# Substitutions in a nanobody against a bacterial DUF1287 domain-containing protein

The target is a bacterial DUF1287 domain-containing protein: MKIKFILFFAFFTYFYSLQAQENKLSFAALELTKNKVTYDPSYFSIPYPKGDVPKGKGVCTDVIIRAYRKLGIDLQQEVHEDMKANFSLYPKIWGLKRTDTNIDHRRVPNLMTFFKRKGTVKKITLNPNNYLPGDIVCWSLEGGLTHIGIVSSKKSPTNNKRYLIVHNIGLGQVLEDCLFNFKIIGHYRYMTNIGIMTK

The starting nanobody, numbered sequentially along its chain: QVQLQESGGGVVGPGGSLRLACAFSGRTSGIKTAAWFRQTPGEERDFVAAILTRYGSTSYGDFVEGRFTITRDNAKNTVNLQMNFLKPEDTADYYCAASENFTAREKYDYWGQGTQVTVSS

Here is the predicted structure of the unmutated complex.
Amino acid sequence: MKIKFILFFAFFTYFYSLQAQENKLSFAALELTKNKVTYDPSYFSIPYPKGDVPKGKGVCTDVIIRAYRKLGIDLQQEVHEDMKANFSLYPKIWGLKRTDTNIDHRRVPNLMTFFKRKGTVKKITLNPNNYLPGDIVCWSLEGGLTHIGIVSSKKSPTNNKRYLIVHNIGLGQVLEDCLFNFKIIGHYRYMTNIGIMTK
Amino acid sequence: QVQLQESGGGVVGPGGSLRLACAFSGRTSGIKTAAWFRQTPGEERDFVAAILTRYGSTSYGDFVEGRFTITRDNAKNTVNLQMNFLKPEDTADYYCAASENFTAREKYDYWGQGTQVTVSS
């Protein structure tokens, strides 16, 4: 009796902890909207690992990178290591023959490949109920540009079925009702297991 | 090369509303960001709102607190600021600005001459 109850309680607390981690990414993203950031697509030389572009600057991918950094996850390092070991599986759009720790994690197509390889690919639908806090969404913009953002826990004031997005499309790190404003080309969830009781 | 002209300023009581318009003329195709700023005499300009001309994404100054809405009117080639629930501290000269770069709060290339908003009790 007590042993079965303890095992059941431990399983429930582990499952609850996984749900809390998903909310933590949404919370981390919302905290970023308090920071003044100027959109700056310039190339920067940054430290490795744990490098960041100048604090007051960034592009759309830096929202994702900085949100995960608040959770102790260094996407610069994780993307670099996976891309170095699996370079042929990553997009060849830029004609490069080797990784670049300054920018590879800051390119949307590379993040999409990384999340497809290491995370969970979720459905791309027109149903707002399929997009939950802590999900990562990628869009195609006009002119063939790509964009990325984080689904927050804040509901749209005009549609209670839809969550607001944290992103930087040019005006800094903002919270906006824009989930379906552009064609969605990617939908991901990426979390490391917390308190792993695996096997 | 780009000219900006504000209109819609005036006098209103507390709690009232005004709608400002900024008309764009000249070579406007390179403009990526439009904004409203405000300034009281002797103070630095304060950021009110910005909008991306292509994507329509918006950003607001903290003091706005949901009271103002920036919009774009493609038919009239204007950027508008709807101001609701106006307070005496909203009294200022309001300036339209535009940039050829992505920016929210700084380094605007073009400025209008301003329109006065007065909120008097």
């Amino acid at each position: 009796m007590k042993i079965k109850f303890i095992l059941f309680f431990a399983f429930f607390t582990y499952f609850y902890s996984l749900q809390a981690q998903e909310n933590k990414l949404s919370f981390a993203a919302l905290e970023l909207t308090k920071n003044k950031v100027t959109y700056d697509p310039s190339y920067f030389s940054i430290p490795y690992p744990k490098g960041d572009v100048p604090k007051g600057k960034g592009v759309c991918t830096d929202v994702i990178i900085r949100a995960y950094r608040k959770l102790g996850i260094d996407l610069q390092q994780e993307v670099h290591e996976d891309m170095k070991a699996n370079f042929s599986l990553y997009p060849k759009i830029w004609g490069l023959k080797r990784t670049d720790t300054n920018i590879d994690h800051r390119r949307v197509p590379n993040l999409m490949t990384f999340f497809k390889r290491k995370g969970t690919v979720k459905k791309i639908t027109l149903n707002p109920n399929n997009y939950l806090p802590g999900d990562i969404v990628c869009w195609s913009l006009e002119g063939g540009l790509t964009h990325i953002g984080i689904v927050s826990s804040k509901k749209s004031p005009t549609n209670n079925k839809r969550y607001l997005i944290v992103h930087n499309i040019g005006l800094g790190q903002v919270l906006e009702d824009c989930l379906f404003n552009f064609k969605i080309i990617g939908h991901y969830r990426y979390m490391t297991n917390i308190g792993i009781m695996t096997k | 090369q780009v000219q900006l002209q504000e209109s819609g300023g005036g006098v209103v009581g507390p709690g009232g509303s005004l709608r400002l318009a900024c008309a764009f003329s000249g070579r406007t195709s390179g403009i990526k960001t439009a904004a409203w700023f405000r300034q009281t005499p002797g103070e630095e300009r304060d950021f009110v709102a910005a909008i991306l001309t292509r994507y329509g994404s918006t950003s607001y100054g903290d003091f706005v607190e949901g009271r103002f809405t920036i919009t774009r009117d493609n038919a009239k080639n204007t950027v508008n600021l709807q101001m609701n629930f106006l307070k005496p501290e909203d009294t200022a000269d309001y300036y339209c600005a535009a940039s050829e770069n992505f920016t929210a709060r700084e380094k605007y290339d073009y400025w209008g001459q301003g329109t006065q908003v007065t909120v008097s009790s």

All structures and binding effects here are computed, and none has been checked by experiment.

## CDR3 and the target loop around Lys36 and Tyr39

In silico, the variant with Phe102 to Gly and Ala104 to Ser has lower affinity than the starting nanobody. Originally, Phe102 rests against target Tyr39 and Gly170, and Ala104 against target Leu171, whereas the variant cannot be placed reliably. Removing a ring and making its neighbor polar probably costs hydrophobic contact. The starting sequence remains the template, the design on which the next variant is built.

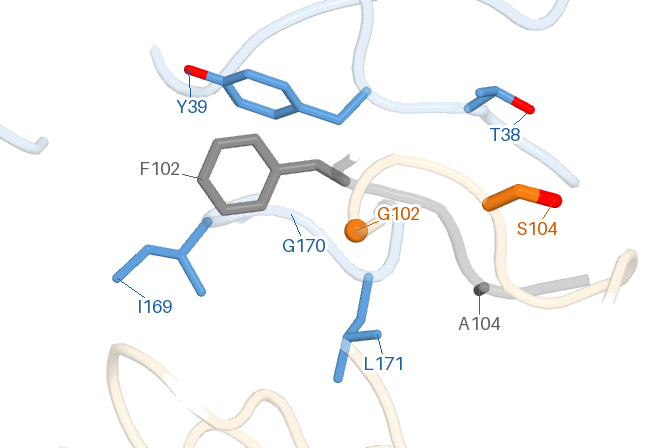
Phe102 to Gly and Ala104 to Ser near target Tyr39, Gly170 and Leu171, with old side chains gray, new ones orange and target residues blue. Here and below, any dashes link polar atoms that lie close in one sampled model; the text goes by what most predictions agree on, which may be fewer bonds.

Phe102 to Leu with Arg105 to Gln improves predicted binding. Leu102 keeps the contacts with target Tyr39 and Gly170, so an aromatic ring seems unnecessary here. Arg105 has no stable partner, while Gln105 grazes target Lys36. Removing a positive charge near a lysine may help, though neither substitution is tested alone. Both enter the template.

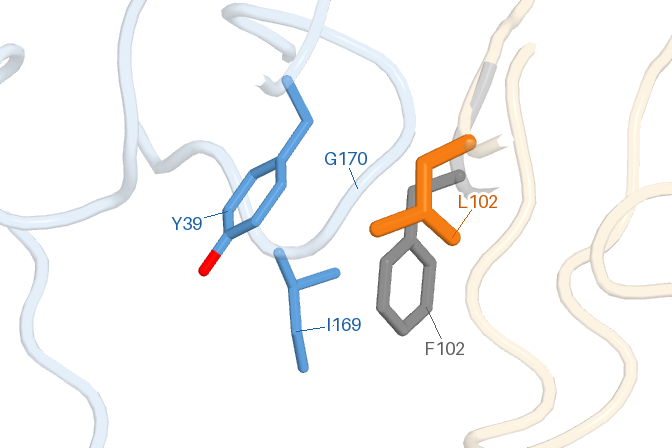
Phe102 to Leu beside target Tyr39, Ile169 and Gly170.

The variant carrying Thr103 to Asp and Glu106 to Tyr is expected to be a much weaker binder than the template. Thr103 lightly touches target Gly170 and Leu171, and Glu106 forms a salt bridge with target Lys36. No dependable complex emerges for the variant. Tyrosine cannot supply that charge pairing, and aspartate may be costly to desolvate near a leucine. Neither is kept.

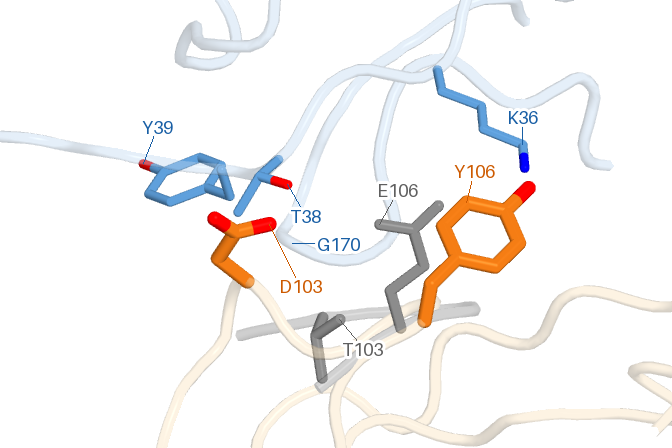
Thr103 to Asp and Glu106 to Tyr overlaid on the template's pose, near target Lys36, Thr38, Tyr39 and Gly170.

With Glu100 to Leu and Asn101 to Lys, modeled target engagement is reduced, and the template stands. Neither original residue holds a steady contact with the target, and the variant's placement is uncertain, so the contacts do not explain this result. An indirect effect on the shape or charge of CDR3 is possible.

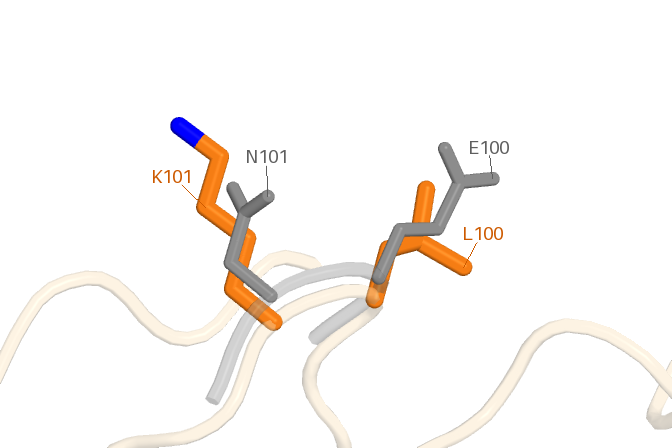
Glu100 to Leu and Asn101 to Lys, with no target residue close enough to draw.

## CDR2, its neighboring loops and the target surface around Ile169

For Ser57 to Gln with Leu102 to Val, the computed verdict is far worse binding. In the template, Ser57 hydrogen bonds to target Glu176, and Leu102 lies against target Tyr39 and Gly170. The variant has no convincing bound arrangement and is dropped. Glutamine may be too long to reproduce the serine's bond, while the shorter, beta-branched valine may not reach as leucine does.

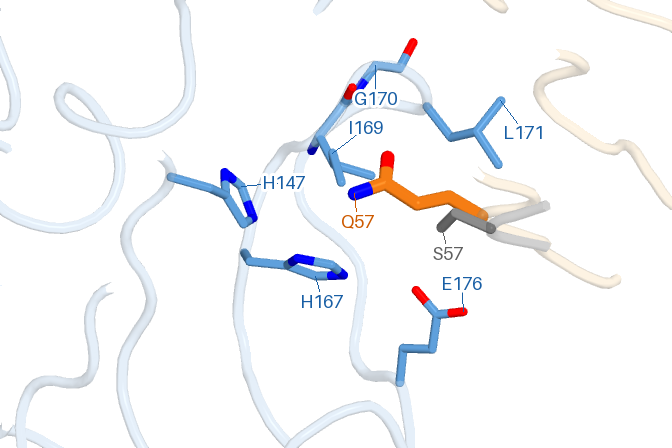
Ser57 to Gln overlaid on the template's pose, near target His167, Ile169, Leu171 and Glu176.

Combining Arg54 to Phe with Ser59 to Ala lowers the calculated affinity. Arg54 only brushes target Glu142 and Leu145 in the template, whereas Phe54 leans on that glutamate. Ala59 retains the serine's contact with target Leu171 and adds target Val174, but binder Leu52 loses target Gly170. New contacts are not necessarily useful ones: a phenyl ring is probably a poor partner for a carboxylate. The template is unchanged.

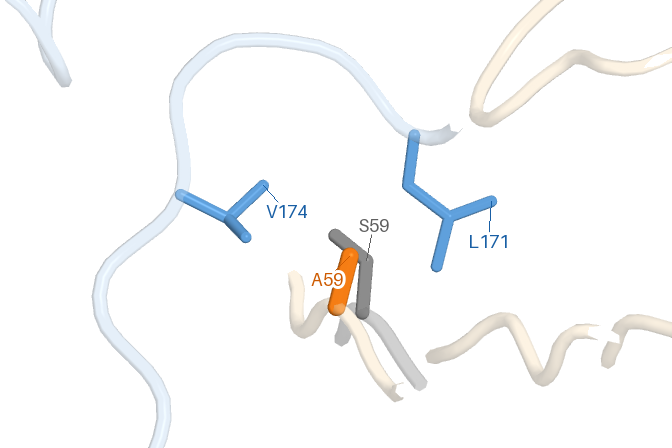
Ser59 to Ala beside target Leu171 and Val174.

Tyr55 to Phe, on its own, strengthens predicted binding. The tyrosine sits against target Leu141, Ile169 and Phe182, and phenylalanine keeps these partners while adding target Glu142. The only chemical difference is a hydroxyl, which suggests that this mostly hydrophobic patch prefers a ring with no polar group to accommodate. Phe55 is carried forward.

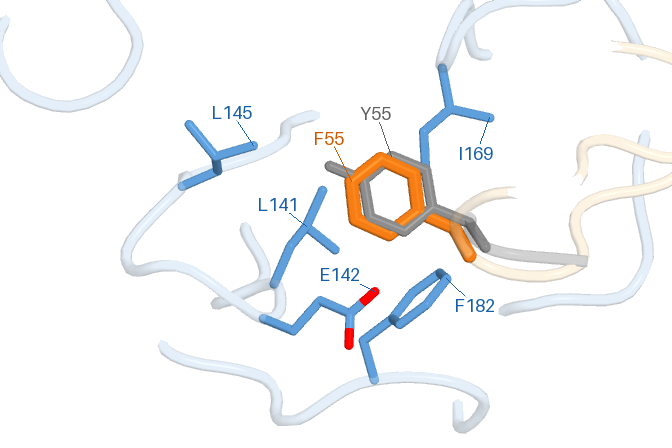
Tyr55 to Phe among target Leu141, Glu142, Leu145, Ile169 and Phe182.

Changing binder Thr33 to Ile and Glu106 to Ile gives a much weaker binder in the model. Thr33, in CDR1, just reaches target Leu171, while Glu106 lies along target Lys36 and forms a salt bridge with it. The variant finds no reliable position and is set aside. Isoleucine offers the lysine no polar partner, but the CDR1 substitution could also be responsible.

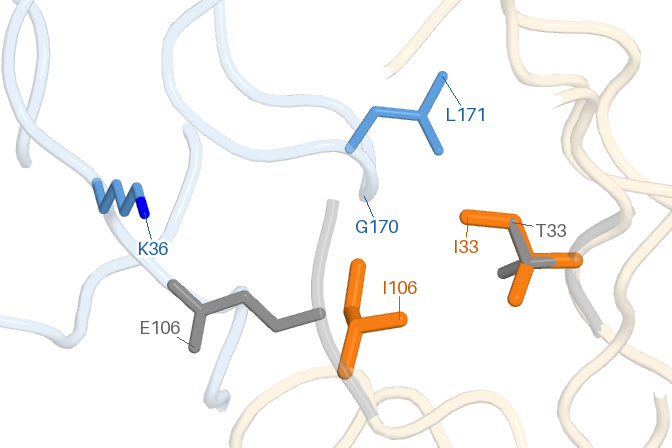
Binder Thr33 to Ile and Glu106 to Ile overlaid on the template's pose, near target Lys36, Gly170 and Leu171.

The predicted effect of Phe55 to Pro with Thr103 to Val is reduced engagement. Pro55 still meets target Ile169 and Phe182 but gives up target Leu141 and Glu142, and binder Ser57 loses its hydrogen bond to target Glu176. Val103 skims target Gly170 and Leu171 just as threonine does. Proline's short reach and constrained backbone make it the likelier cause, although it is not isolated. Neither substitution is adopted.

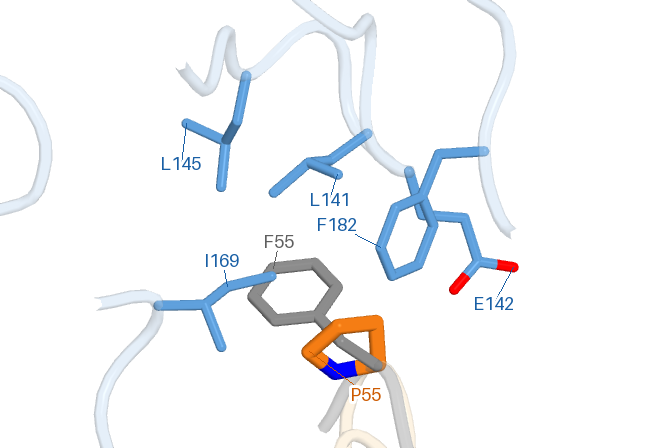
Phe55 to Pro near target Leu141, Glu142, Ile169 and Phe182.

For Leu52 to Ser alone, computed binding worsens. Leucine covers target Ile169, Gly170 and Leu171, while serine makes only glancing contact with the last of these. Binder Ser59 gains a hydrogen bond to the backbone of target Leu171, but Phe55 loses target Glu142 and Leu102 loses target Tyr39. The new bond apparently does not repay the lost packing, and the template keeps Leu52.

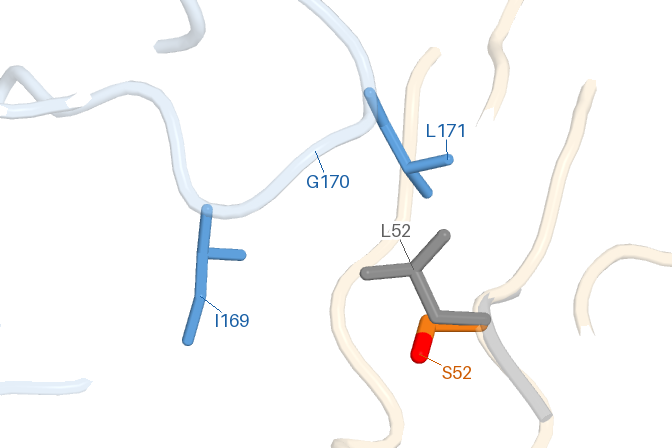
Leu52 to Ser beside target Ile169, Gly170 and Leu171.

In silico, affinity falls sharply with Ser57 to His and Glu106 to Trp. These replace the serine that bonds to target Glu176 and the glutamate that pairs with target Lys36. Bulky rings may fit poorly at either polar contact, but without a trustworthy structure of the variant that remains a guess. Both are discarded.

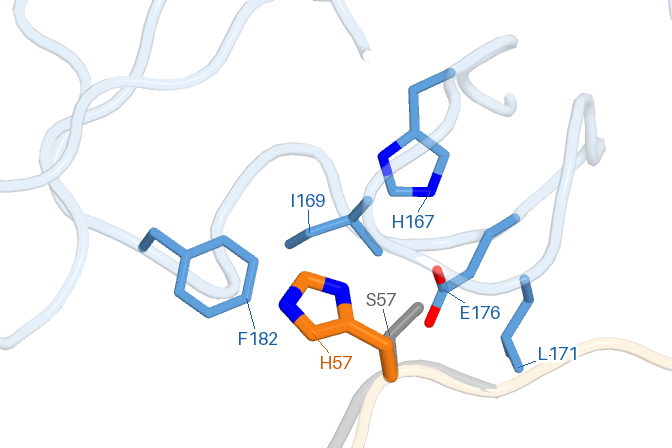
Ser57 to His overlaid on the template's pose, near target His167, Ile169, Leu171 and Glu176.

Ala50 to Ser with Ser59 to Asp greatly weakens predicted binding. Ala50 sits at the edge of target Leu171, and Ser59 contacts target Leu171 and Val174. The variant's binding mode is unresolved. Adding a hydroxyl and a negative charge beside these aliphatic side chains plausibly carries a desolvation penalty. The template stays as it is.

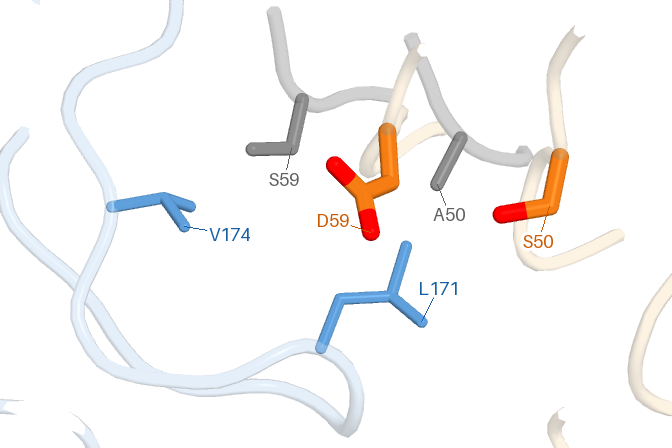
Ala50 to Ser and Ser59 to Asp near target Leu171 and Val174.

With Leu52 to Trp and Phe55 to Trp, the nanobody is expected to be a far weaker binder. Leu52 spans target Ile169 to Leu171, and Phe55 occupies the adjoining patch of target Leu141, Glu142, Ile169 and Phe182. The variant does not settle into a clear complex and is not retained. Since both positions converge on target Ile169, the larger indole rings may simply lack room.

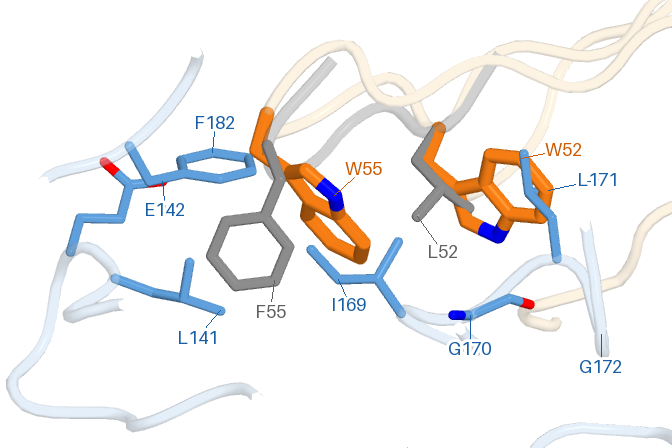
Leu52 to Trp and Phe55 to Trp overlaid on the template's pose, near target Leu141, Ile169, Leu171 and Phe182.

## CDR2 and the target around Gly170 and Leu171

Pairing Leu52 to Ser with Thr53 to Ser greatly improves modeled engagement. In place of leucine's broad contact with target Ile169 to Leu171, Ser52 hydrogen bonds to the backbone of target Gly170 and rests against target Leu171. Binder Arg54 now lies against target Tyr39, hydrogen bonding to it and to the backbone of target Ile169. The salt bridge from Glu106 to target Lys36 disappears, so it seems dispensable in this arrangement.

Leu52 to Ser alone weakens predicted binding on this same template, so Thr53 to Ser makes the difference, at least when Ser52 is present. Yet neither threonine nor serine at position 53 has a stable target contact. Perhaps removing the beta branch lets CDR2 adjust so that Ser52 and Arg54 reach their partners. Both serines join the template.

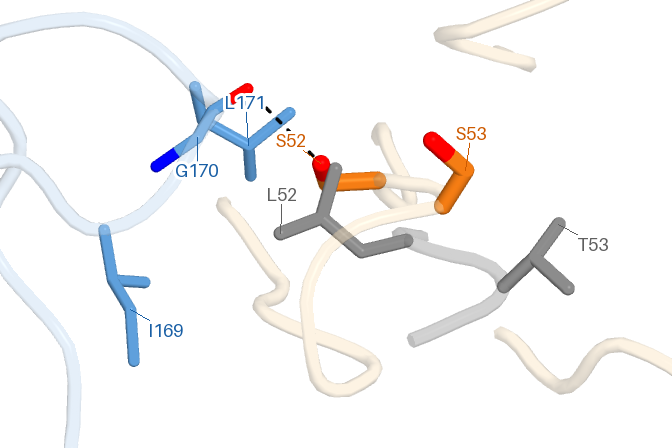
Leu52 to Ser and Thr53 to Ser beside target Ile169, Gly170 and Leu171.

The computed verdict on Ser52 to Leu with Ser59 to Trp is much worse binding. Leucine cannot make the hydroxyl's bond to the backbone of target Gly170, and tryptophan puts a large ring where a small serine meets target Val174. Lost bonding and crowding are both plausible, though the variant yields no credible complex to inspect. The template retains its serines.

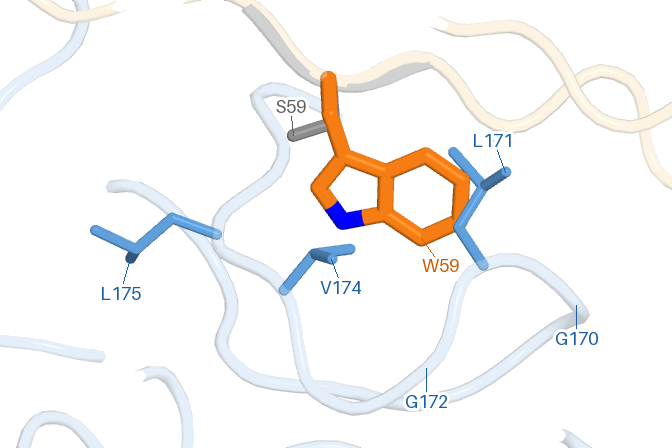
Ser59 to Trp overlaid on the template's pose, near target Leu171, Gly172 and Val174.

Ser57 to Val alone causes a steep decline in calculated affinity. Ser57 touches target Leu171 and hydrogen bonds to target Glu176, while the valine variant has no well-defined placement. Valine would present a branched, nonpolar group to the carboxylate. Together with the glutamine and histidine variants, this suggests that the site needs a compact hydrogen bond donor. Ser57 stays.

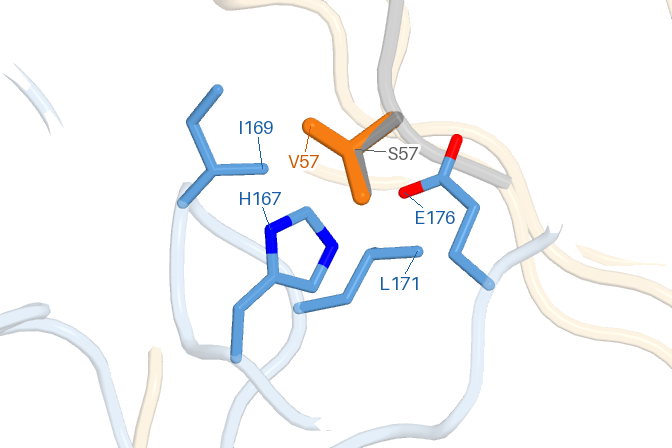
Ser57 to Val overlaid on the template's pose, near target His167, Leu171 and Glu176.

Ser52 to Asn with Gln105 to Arg severely weakens predicted binding. In the template, Ser52 bonds to the backbone of target Gly170, while Gln105 lies against target Lys36 and bonds to the backbones of target Val37 and Gln173. The variant cannot be positioned with confidence. Asparagine may not match serine's geometry, and arginine returns a positive charge beside the lysine. Neither is taken up.

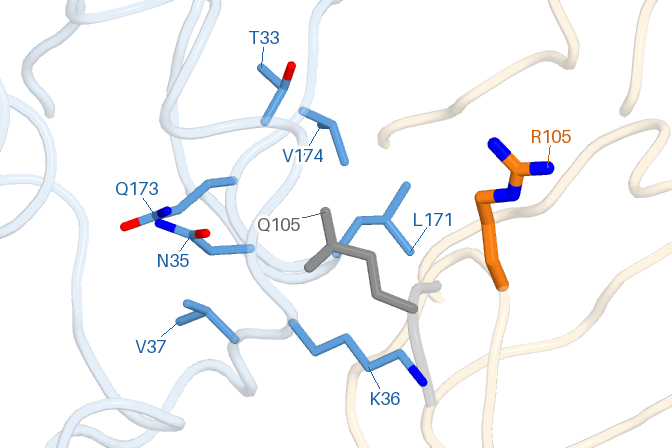
Gln105 to Arg overlaid on the template's pose, near target Lys36, Val37 and Gln173.

The variant with Ile51 to Phe and Arg54 to Tyr is modeled as a far weaker binder. Ile51 has only marginal contact with target Leu171, but Arg54 runs along target Tyr39, Ile169 and Gly170, bonding to the tyrosine and the isoleucine's backbone. No reliable bound structure results. Tyrosine probably cannot reproduce the arginine's bonds, and phenylalanine might disturb the base of CDR2. The template is unchanged.

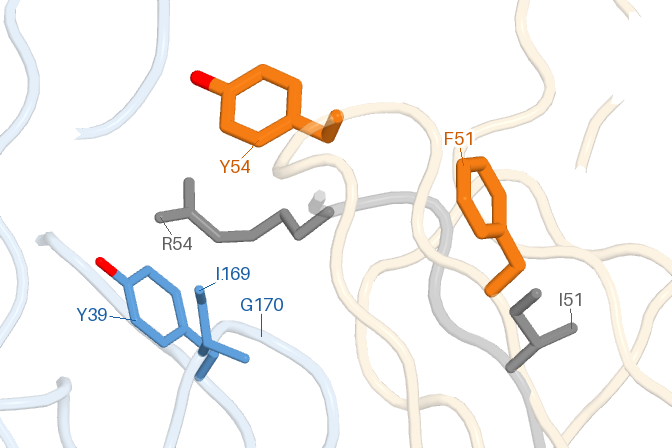
Ile51 to Phe and Arg54 to Tyr near target Tyr39, Ile169 and Gly170.

## The whole interface

The best design carries Leu52 to Ser, Thr53 to Ser, Tyr55 to Phe, Phe102 to Leu and Arg105 to Gln. It is predicted to bind far better than the starting nanobody, with a confidently modeled interface.

Its sequence is: QVQLQESGGGVVGPGGSLRLACAFSGRTSGIKTAAWFRQTPGEERDFVAAISSRFGSTSYGDFVEGRFTITRDNAKNTVNLQMNFLKPEDTADYYCAASENLTAQEKYDYWGQGTQVTVSS

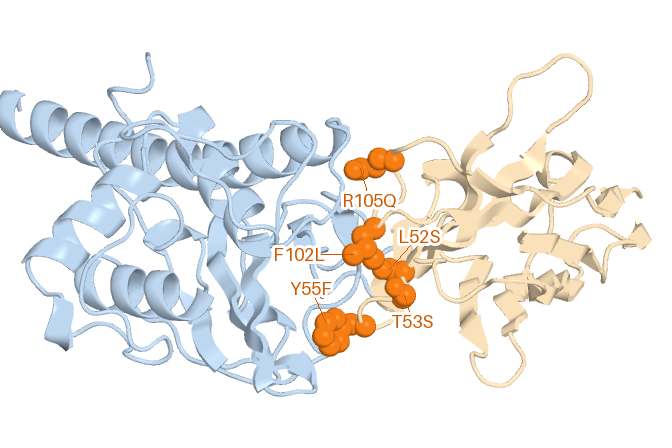
The final complex, with the target pale blue, the binder pale orange and the side chains that differ from the start as orange spheres.

The predictions favor a binder that holds the target's Ile169 to Leu171 loop between CDR2 and CDR3. In CDR2, that means Ser52 bonding to the backbone of target Gly170, accompanied by Ser53, with Arg54 reaching target Tyr39 and Ile169. Position 55 does best with a plain phenyl ring against target Leu141, Leu145, Ile169 and Phe182. Ser57 and the backbone of binder Thr58 bond to target Glu176, and position 59 appears to suit a small, uncharged residue beside target Val174.

In CDR3, the models favor a hydrophobic leucine at 102 against target Tyr39 and Gly170, and a neutral glutamine at 105 bonding to the target backbone, although these arrive as a pair. Binder Thr103 bonds to the backbone of target Val37, Leu102 and Ala104 make main-chain bonds with target Tyr39 and Leu171, and Glu106 rests against target Lys36.

The clearest things to avoid, according to the predictions, are valine at 57 and serine at 52 while 53 is still threonine. Paired substitutions also argue, less directly, against bulky residues at 52, 57 and 59, negative charge at 59 or 103, aromatics at 54, proline or tryptophan at 55, side chains shorter than leucine at 102, and hydrophobic or aromatic replacements for Glu106.